The starting design is a nanobody of 123 residues directed at a bacterial addiction module toxin of the HicA family. It sits with its CDR3 loop along a strand of the target and against a neighboring helix, while CDR2 reaches an adjacent strand. All the structures and binding effects described here come from computation, and none has been measured in the laboratory.

Target sequence: MKYKEVIKKLKQMGCEEIPRKGGGSHRKWYNPSNKVVVSIPDWGNKDLKLGTLRKIIRQLDLDWEEFKNL

Starting nanobody: QVQLQESGGGLVQAGGSLRLSCAASGQIDSSFTMGWFRQAPGKEREFVALIVLIDGDTYYADSVQGRFTISRDNAETTVYLQMNSLKPEDTAVYYCAAAEFVISTRESKYEYWGQGTQVTVSS

The two are predicted to dock like this:
């Protein structure tokens, strides 16, 4: 699953991107329901590893099965 | 696995300075946030400072802002806490902590912890 697909699902689950102050390969995402921030690698067309995705979703206190099925 | 080892604690007079170090080993990379928490006797552990390894962004508890500085070495395997203008209320056990991907002041989000180092600030 690529970064663009991940963020599409996160937006559907109510998460928001925090504007970055400069360049870089990372993007910060915010879950307003619990005020948790994660840093997500934006590797463009390269897939994020499943273990990375599962950990990010868990850190955001989101349901993995809901995320996967969107 | 990540292992964290704190050092640099000790006894210092009010107004003095100390530098804490946290050496990280194991499977740690730039996707981690590293931080410092502290626990005074009879109190809950509280957030002190964090650094996001991927971009170097830092965040501080209000009580230490302007006095403490978190930094890292070029290899990003050691994180430092420079503590200036120390006060007796800074007396605590200081813990290094690490978590992958998350940026948070909540101790419950941190996966890895050091053993702690005592800092005592006398008046």
């Amino acid at each position: 699953m690529k970064y663009k697909e991940v963020i599409k699902k996160l937006k559907q689950m109510g998460c928001e991107e925090i504007p970055r102050k400069g360049g870089g390969s990372h993007r910060k995402w915010y879950n307003p329901s619990n005020k948790v921030v994660v840093s997500i690698p934006d590797w463009g067309n390269k897939d994020l590893k499943l273990g990375t995705l599962r950990k990010i979703i868990r850190q955001l206190d989101l349901d993995w099965e809901e995320f996967k099925n969107l | 696995q990540v292992q964290l080892q704190e050092s640099g604690g000790g006894l210092v007079q009010a107004g003095g300075s100390l530098r804490l170090s946290c050496a990280a080993s194991g499977q740690i990379d730039s996707s981690f946030t590293m931080g410092w928490f502290r626990q005074a006797p009879g109190k809950e552990r509280e957030f002190v400072a964090l650094i996001v390894l991927i971009d170097g962004d830092t965040y501080y508890a209000d009580s230490v802002q302007g006095r403490f500085t978190i930094s890292r070495d070029n290899a990003e395997t050691t994180v430092y806490l420079q503590m200036n203008s120390l006060k007796p209320e800074d007396t605590a056990v200081y813990y290094c902590a690490a978590a992958e991907f998350v940026i948070s002041t909540r101790e419950s989000k941190y996966e890895y912890w050091g053993q702690g180092t005592q800092v005592t600030v006398s008046s």

Residues are numbered sequentially along each chain, without an antibody numbering scheme. In CDR3, the binder's Phe101 and Ile103 form backbone-to-backbone hydrogen bonds with target Ser39 and Val37, much as neighboring strands do in a sheet. Binder Glu100 and Glu111 pair with target Lys55, and binder Lys109 with target Asp61. In CDR2, Ile54 rests against target His26, while Asp55 and Asp57 form salt bridges with target Lys28.

Each step mutates the binder and is compared with the parent sequence, the best design up to that point.

## Step 1: Ala99Pro

With Ala99Pro, predicted affinity decreases. This CDR3 alanine only grazes target Gln59, and proline keeps no lasting contact with the target. So small a loss hardly explains the result. Proline also restricts the backbone and removes an amide hydrogen, which may disturb the loop just ahead of its binding residues.

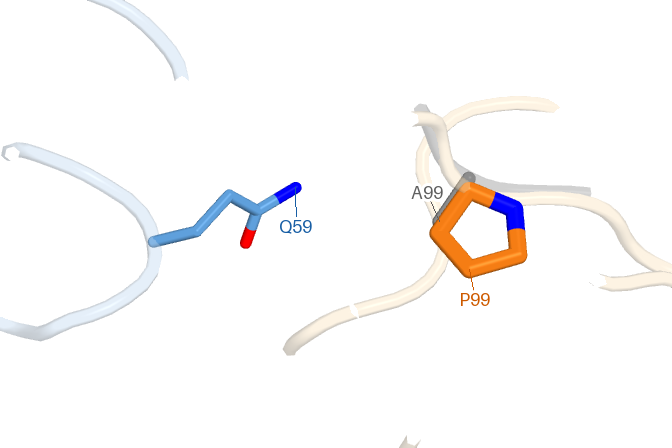
Ala99Pro near target Gln59, with the old side chain in gray, the new one in orange and target residues in blue, as in all the close-ups. Here and below, any dashes link polar atoms that lie close in one sampled model; the text follows the consensus of the predictions, so the two can differ.

## Step 2: Ile54Arg, Ala99Met and Ile103Leu

Together, Ile54Arg, Ala99Met and Ile103Leu are strongly disfavored by the calculation. In the parent sequence, Ile54 meets target His26, Ala99 brushes Gln59, and Ile103 lies against Lys28 and Val37. The mutant cannot be placed reliably on the target, so there are no new contacts to interpret, and this step cannot single out a culprit.

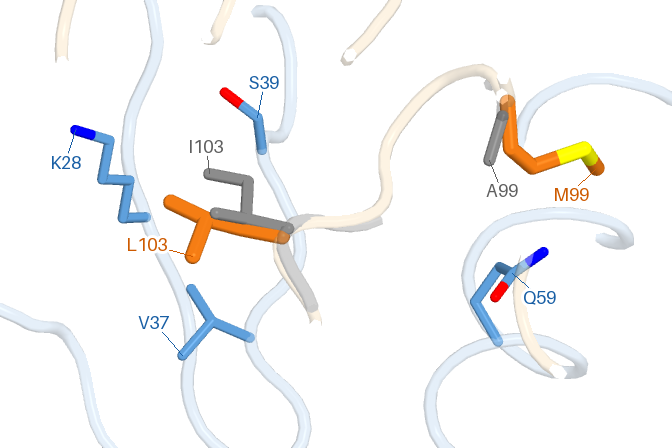
Ile103Leu and Ala99Met, with target Lys28, Val37, Ser39 and Gln59.

## Step 3: Asp55Leu

Computed binding goes down with Asp55Leu. The CDR2 aspartate forms a salt bridge with target Lys28. Leucine instead leans on Lys28 and Arg20 and adds a backbone hydrogen bond to Arg20. Beside these positively charged side chains, a negative charge is apparently worth more than the added nonpolar contact.

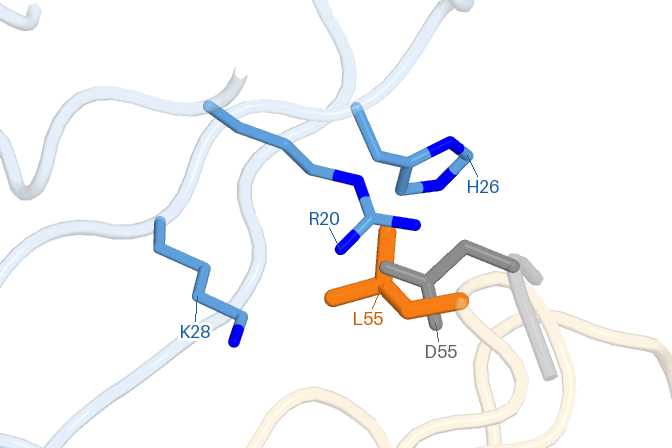
Asp55Leu, with target Arg20, His26 and Lys28.

## Step 4: Phe101Met

Phe101Met is predicted to be harmful. Methionine keeps the backbone hydrogen bond with target Ser39 and, like phenylalanine, nestles against Thr52, Lys55 and Ile56 of the helix. Since the partners are unchanged, the difference probably lies in the fit: a flat, rigid ring may cover this surface better than a slender, flexible chain.

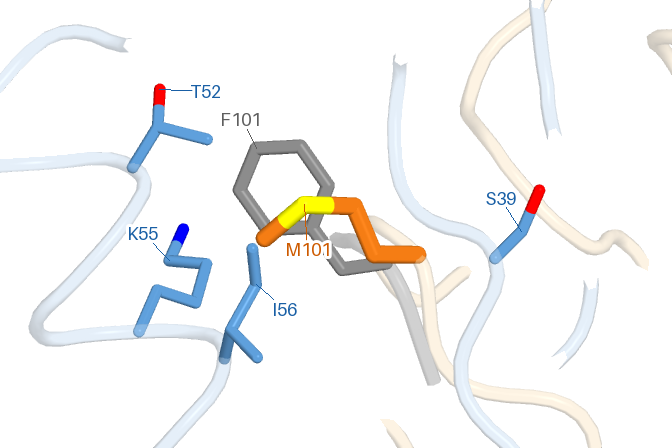
Phe101Met, with target Ser39, Thr52, Lys55 and Ile56.

## Step 5: Phe101Gln

For Phe101Gln, the predicted effect is strongly negative. Where phenylalanine ties the target's strand to its helix, the glutamine variant yields no trustworthy bound structure. Methionine at least preserves the arrangement, which suggests that this site needs a nonpolar group. Burying an amide is costly unless it finds hydrogen-bonding partners.

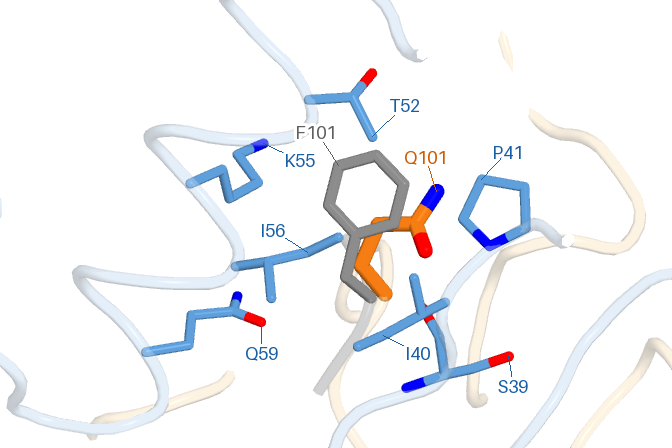
Phe101Gln, with target Ser39, Ile40, Pro41, Thr52, Lys55, Ile56 and Gln59.

## Step 6: Glu100Ser

Glu100Ser leaves predicted affinity about the same. Glutamate lies along target Lys55, forms a salt bridge with it and makes a backbone hydrogen bond to Gln59. Serine offers only a hydrogen bond to Lys55. The charge here seems dispensable, perhaps because binder Glu111 also pairs with that lysine. With no gain, the parent sequence keeps Glu100.

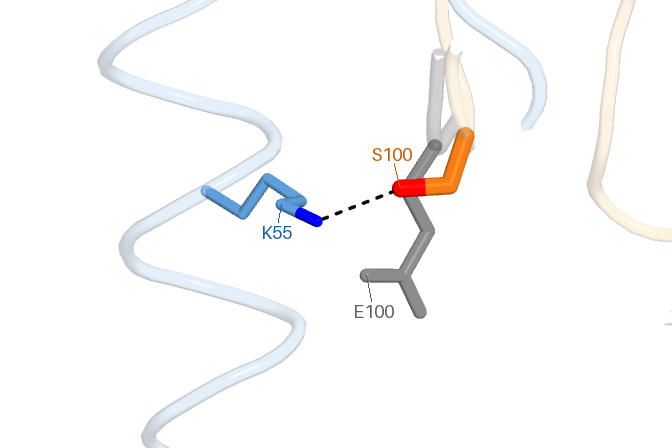
Glu100Ser beside target Lys55.

## Step 7: Lys109Tyr

Predicted affinity increases with Lys109Tyr. This CDR3 lysine rests on target Val36, hydrogen-bonds to the backbone of Gln59 and pairs with Asp61, whereas tyrosine only skims Val36 and Gln59. Elsewhere, binder Asp57 gains a salt bridge with target Lys21, Glu100 loses its nonpolar contact with Lys55, and binder Arg106 loses a hydrogen bond to the backbone of target Asn34.

These contacts do not readily explain the gain. The ring may support the shape of CDR3, or shedding a positive charge may help against a lysine-rich target. Tyr109 enters the parent sequence.

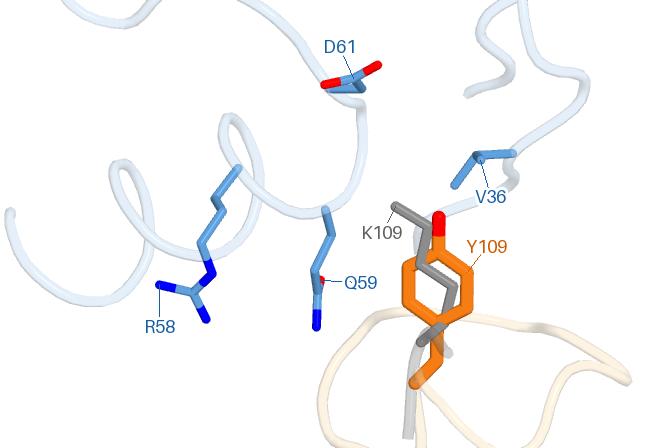
Lys109Tyr, with target Val36, Arg58, Gln59 and Asp61.

## Step 8: Ile103Leu

On its own, Ile103Leu sends computed binding sharply down. Both residues touch target Lys28 and Val37 and hold the backbone pairing with Val37, so the contacts do not reveal the cause. Isoleucine branches at its beta carbon and favors an extended backbone, which plausibly suits pairing with a strand. This mutation may also account for much of the loss in step 2, although the parent sequence differs.

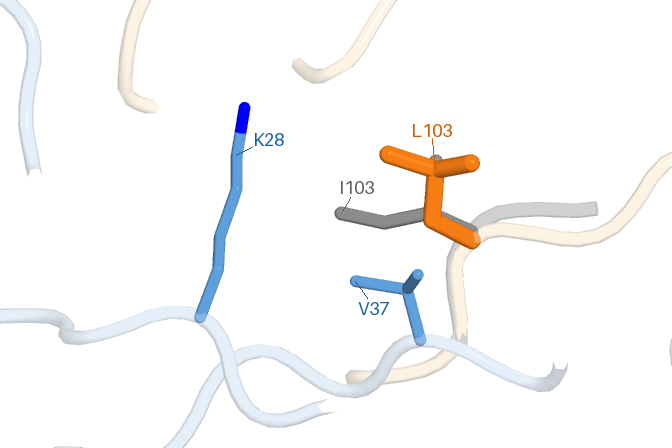
Ile103Leu, with target Lys28 and Val37.

## Step 9: Asp57Glu

Asp57Glu is predicted to be harmless, but no more than that. Aspartate pairs with target Lys21 and Lys28, and the longer glutamate with Lys28 alone. Either acid appears to serve, and the bridge to Lys21 seems to add little. Asp57 stays.

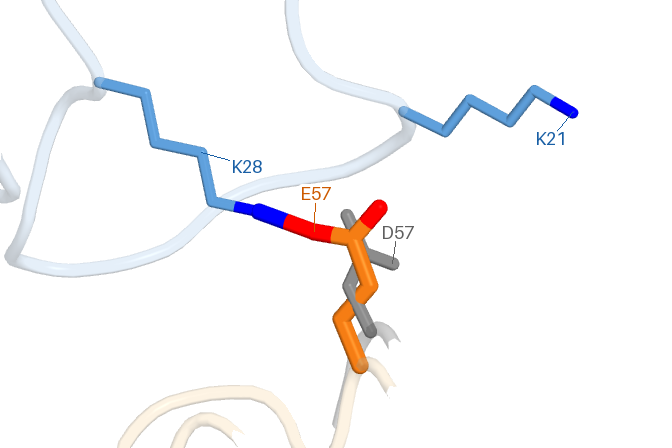
Asp57Glu, with target Lys21 and Lys28.

## Step 10: Ile54Ser

The calculation favors Ile54Ser. Serine remains against target His26, as isoleucine was, and binder Ser31 in CDR1 now forms a hydrogen bond with that histidine. Binder Asp57 loses its bridge to Lys21. A smaller, polar side chain may leave His26 room to settle against CDR1. Ser54 is carried forward alongside Tyr109.

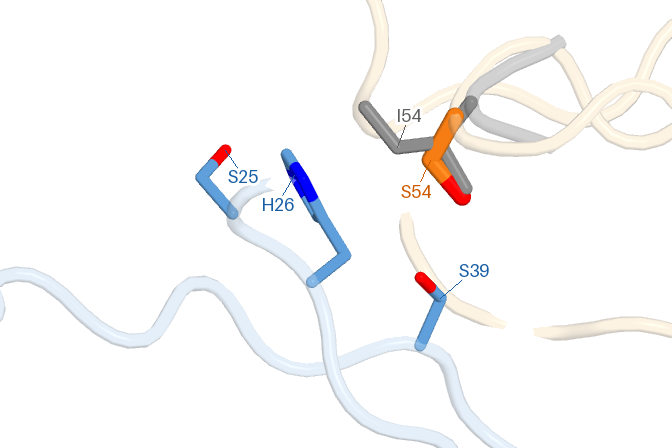
Ile54Ser, with target Ser25, His26 and Ser39.

## Step 11: Ser31Asp

With Ser31Asp, computed binding is essentially unchanged. Serine and aspartate each hydrogen-bond to target His26, so one short polar side chain seems to stand in for the other. The added charge brings no evident benefit here, and the parent sequence retains Ser31.

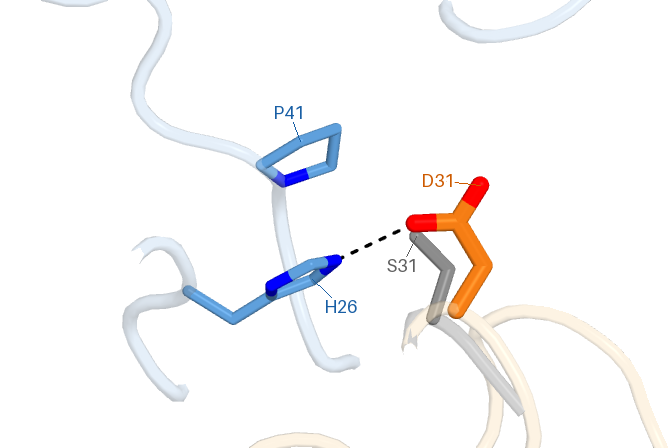
Ser31Asp, with target His26 and Pro41.

## Step 12: Tyr109Gln

The predicted effect of Tyr109Gln is negative. Tyrosine's light contact with target Val36 and Gln59 disappears, and binder Val102 loses the backbone hydrogen bond it makes to Gln59 in the current parent sequence. This hints that the ring helps position the rest of CDR3. Being uncharged is evidently not enough, since glutamine is neutral too.

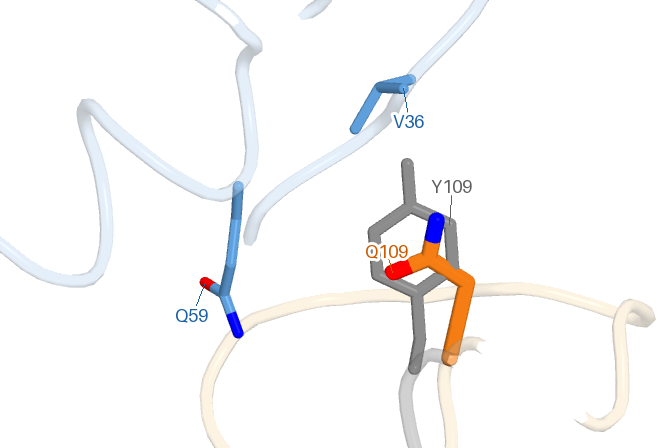
Tyr109Gln, with target Val36 and Gln59.

## Step 13: Ser31Asp, Phe101Trp and Val102Ile

Predicted affinity decreases steeply when Ser31Asp, Phe101Trp and Val102Ile are combined. Asp31 keeps the hydrogen bond to target His26. Trp101 retains the pairing with Ser39 and meets the same residues as phenylalanine, which by now include Pro41. Ile102 touches Gln59 and reaches Val36, but lacks valine's backbone hydrogen bond to Gln59.

Ser31Asp alone makes no difference on this parent sequence, so suspicion falls on the enlarged CDR3 side chains. Either or both may crowd the interface.

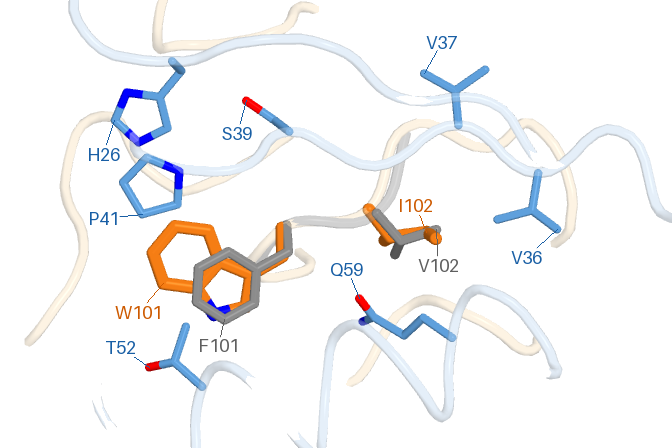
Phe101Trp and Val102Ile, with target His26, Val36, Val37, Ser39, Pro41, Thr52 and Gln59.

## Step 14: Ser30Leu, Ser31Asp and Glu100Gln

Computed binding goes up with Ser30Leu, Ser31Asp and Glu100Gln. In CDR1, Leu30 brushes target Ser25 as well as the His26 that serine grazes, and Asp31 preserves the hydrogen bond to His26. Gln100 trades the salt bridge with Lys55 for a hydrogen bond and keeps the backbone bond to Gln59. Binder Ile103 gains contact with Ser39.

The loops may be seated a little better, but no single mutation can take the credit: Ser31Asp is neutral alone, and the others are not tested separately. All three join the parent sequence.

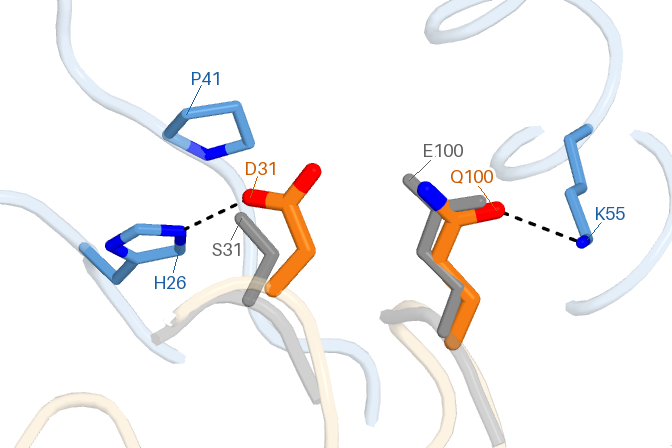
Glu100Gln and Ser31Asp, with target His26, Pro41 and Lys55.

## Step 15: Tyr109Phe

Tyr109Phe has no clear effect on predicted affinity. Phenylalanine sits more firmly against target Val36 and Gln59 than tyrosine does, to no apparent advantage. Read alongside the lysine and glutamine variants, this suggests that the aromatic ring matters and its hydroxyl does not. Tyr109 remains.

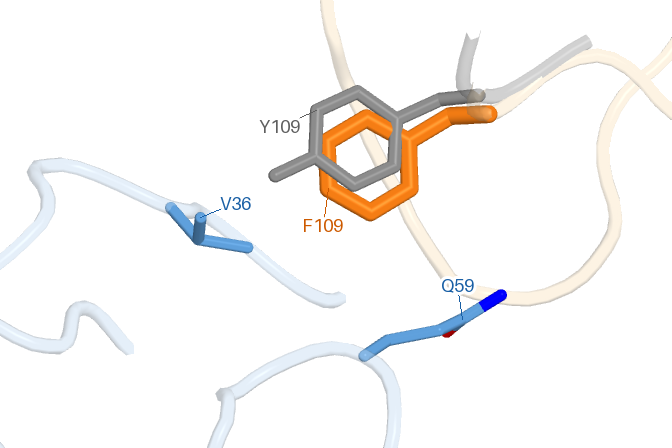
Tyr109Phe, with target Val36 and Gln59.

## Step 16: Leu30Ser, Asp31Ser and Ser54Val

The combination of Leu30Ser, Asp31Ser and Ser54Val is predicted to be very harmful. Ser30 drifts out of contact, Ser31 skims target His26 without a hydrogen bond, and Val54 takes serine's place against that histidine. In CDR3, Ile103 loses target Ser39, while Val102 gains Val38 and Tyr109 settles onto Val36.

Valine, like the original isoleucine, is branched and nonpolar, and with either at position 54 the bond from Ser31 to His26 is absent. That is suggestive, but the CDR1 reversions may contribute as well.

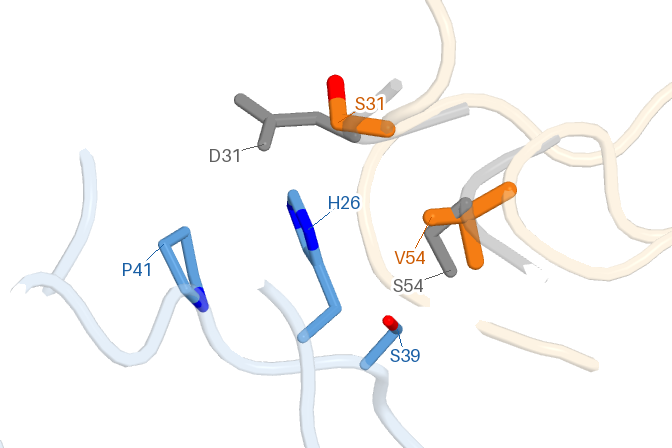
Ser54Val and Asp31Ser, with target His26, Ser39 and Pro41.

## Step 17: Asp31Thr

Asp31Thr is disfavored by the calculation. Aspartate's hydrogen bond to target His26 gives way to glancing contacts with His26 and Pro41, and binder Ile103 loses touch with Ser39. Threonine has a hydroxyl, as serine does, but its extra methyl group may prevent the geometry that the hydrogen bond requires.

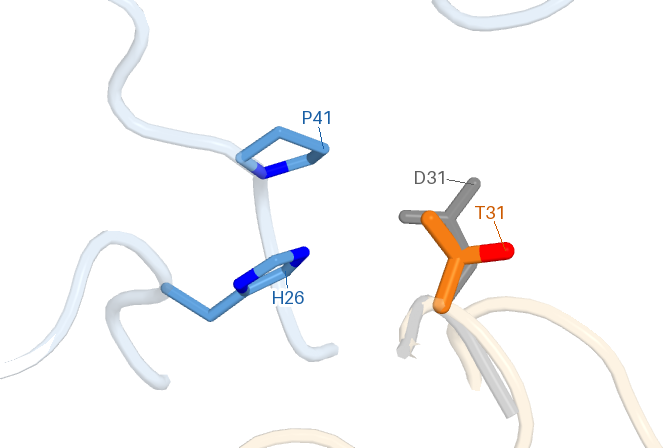
Asp31Thr, with target His26 and Pro41.

## Step 18: Asp31Arg

With Asp31Arg, predicted affinity decreases greatly. Arginine lies against target His26 without aspartate's hydrogen bond. In CDR3, Val102 gains contact with target Val38 but loses its backbone bond to Gln59, and Ile103 loses Ser39. A long, positive side chain probably suits this basic surface poorly and may shift the binder as a whole.

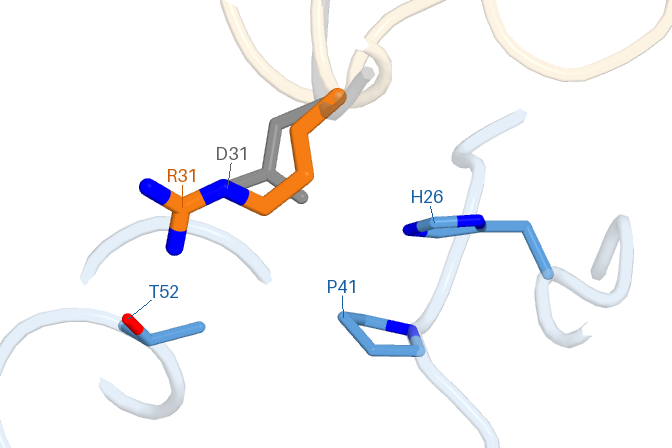
Asp31Arg, with target His26, Pro41 and Thr52.

## The resulting design

The best design overall comes from step 14 and carries Ser30Leu, Ser31Asp, Ile54Ser, Glu100Gln and Lys109Tyr. Its computed binding is far better than that of the starting nanobody, and its interface is modelled with confidence.

Final nanobody: QVQLQESGGGLVQAGGSLRLSCAASGQIDLDFTMGWFRQAPGKEREFVALIVLSDGDTYYADSVQGRFTISRDNAETTVYLQMNSLKPEDTAVYYCAAAQFVISTRESYYEYWGQGTQVTVSS

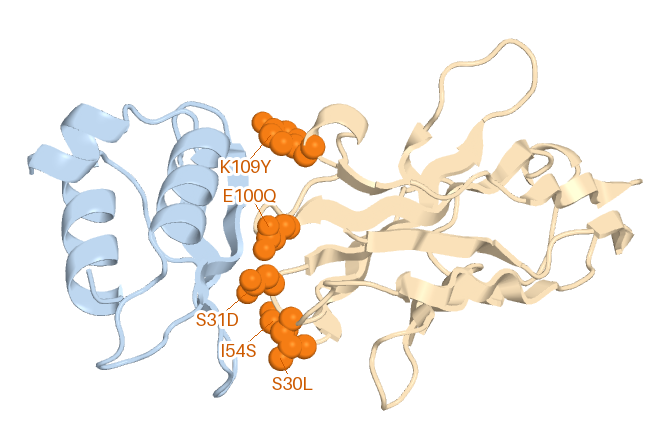
The whole final complex, with the target in pale blue, the binder in pale orange and the side chains that differ from the start as orange spheres.

## What this target wants from a binder

The predictions favor a CDR3 whose backbone pairs with target Val37 and Ser39. Binder position 101 is best served by phenylalanine, set against target Pro41, Thr52, Lys55 and Ile56, and position 103 by isoleucine. Between them, Val102 holds target Gln59. Position 109 favors an aromatic ring, while position 100 accepts a neutral polar residue, with Glu111 supplying the salt bridge to target Lys55.

Around target His26, the calculations prefer a small serine at binder position 54 and a short hydrogen-bonding residue at 31, with aspartate and Leu30 present in the best combination. Target Lys28 is well matched by acidic residues at binder positions 55 and 57.

The predictions argue against proline at 99, methionine or glutamine at 101, leucine at 55 or 103, glutamine at 109, and threonine or especially arginine at 31. They also disfavor enlarging 101 and 102 together. In the CDR3 core, even a substitution that keeps every contact partner can sharply lower predicted affinity, so side-chain shape deserves as much attention as chemical class.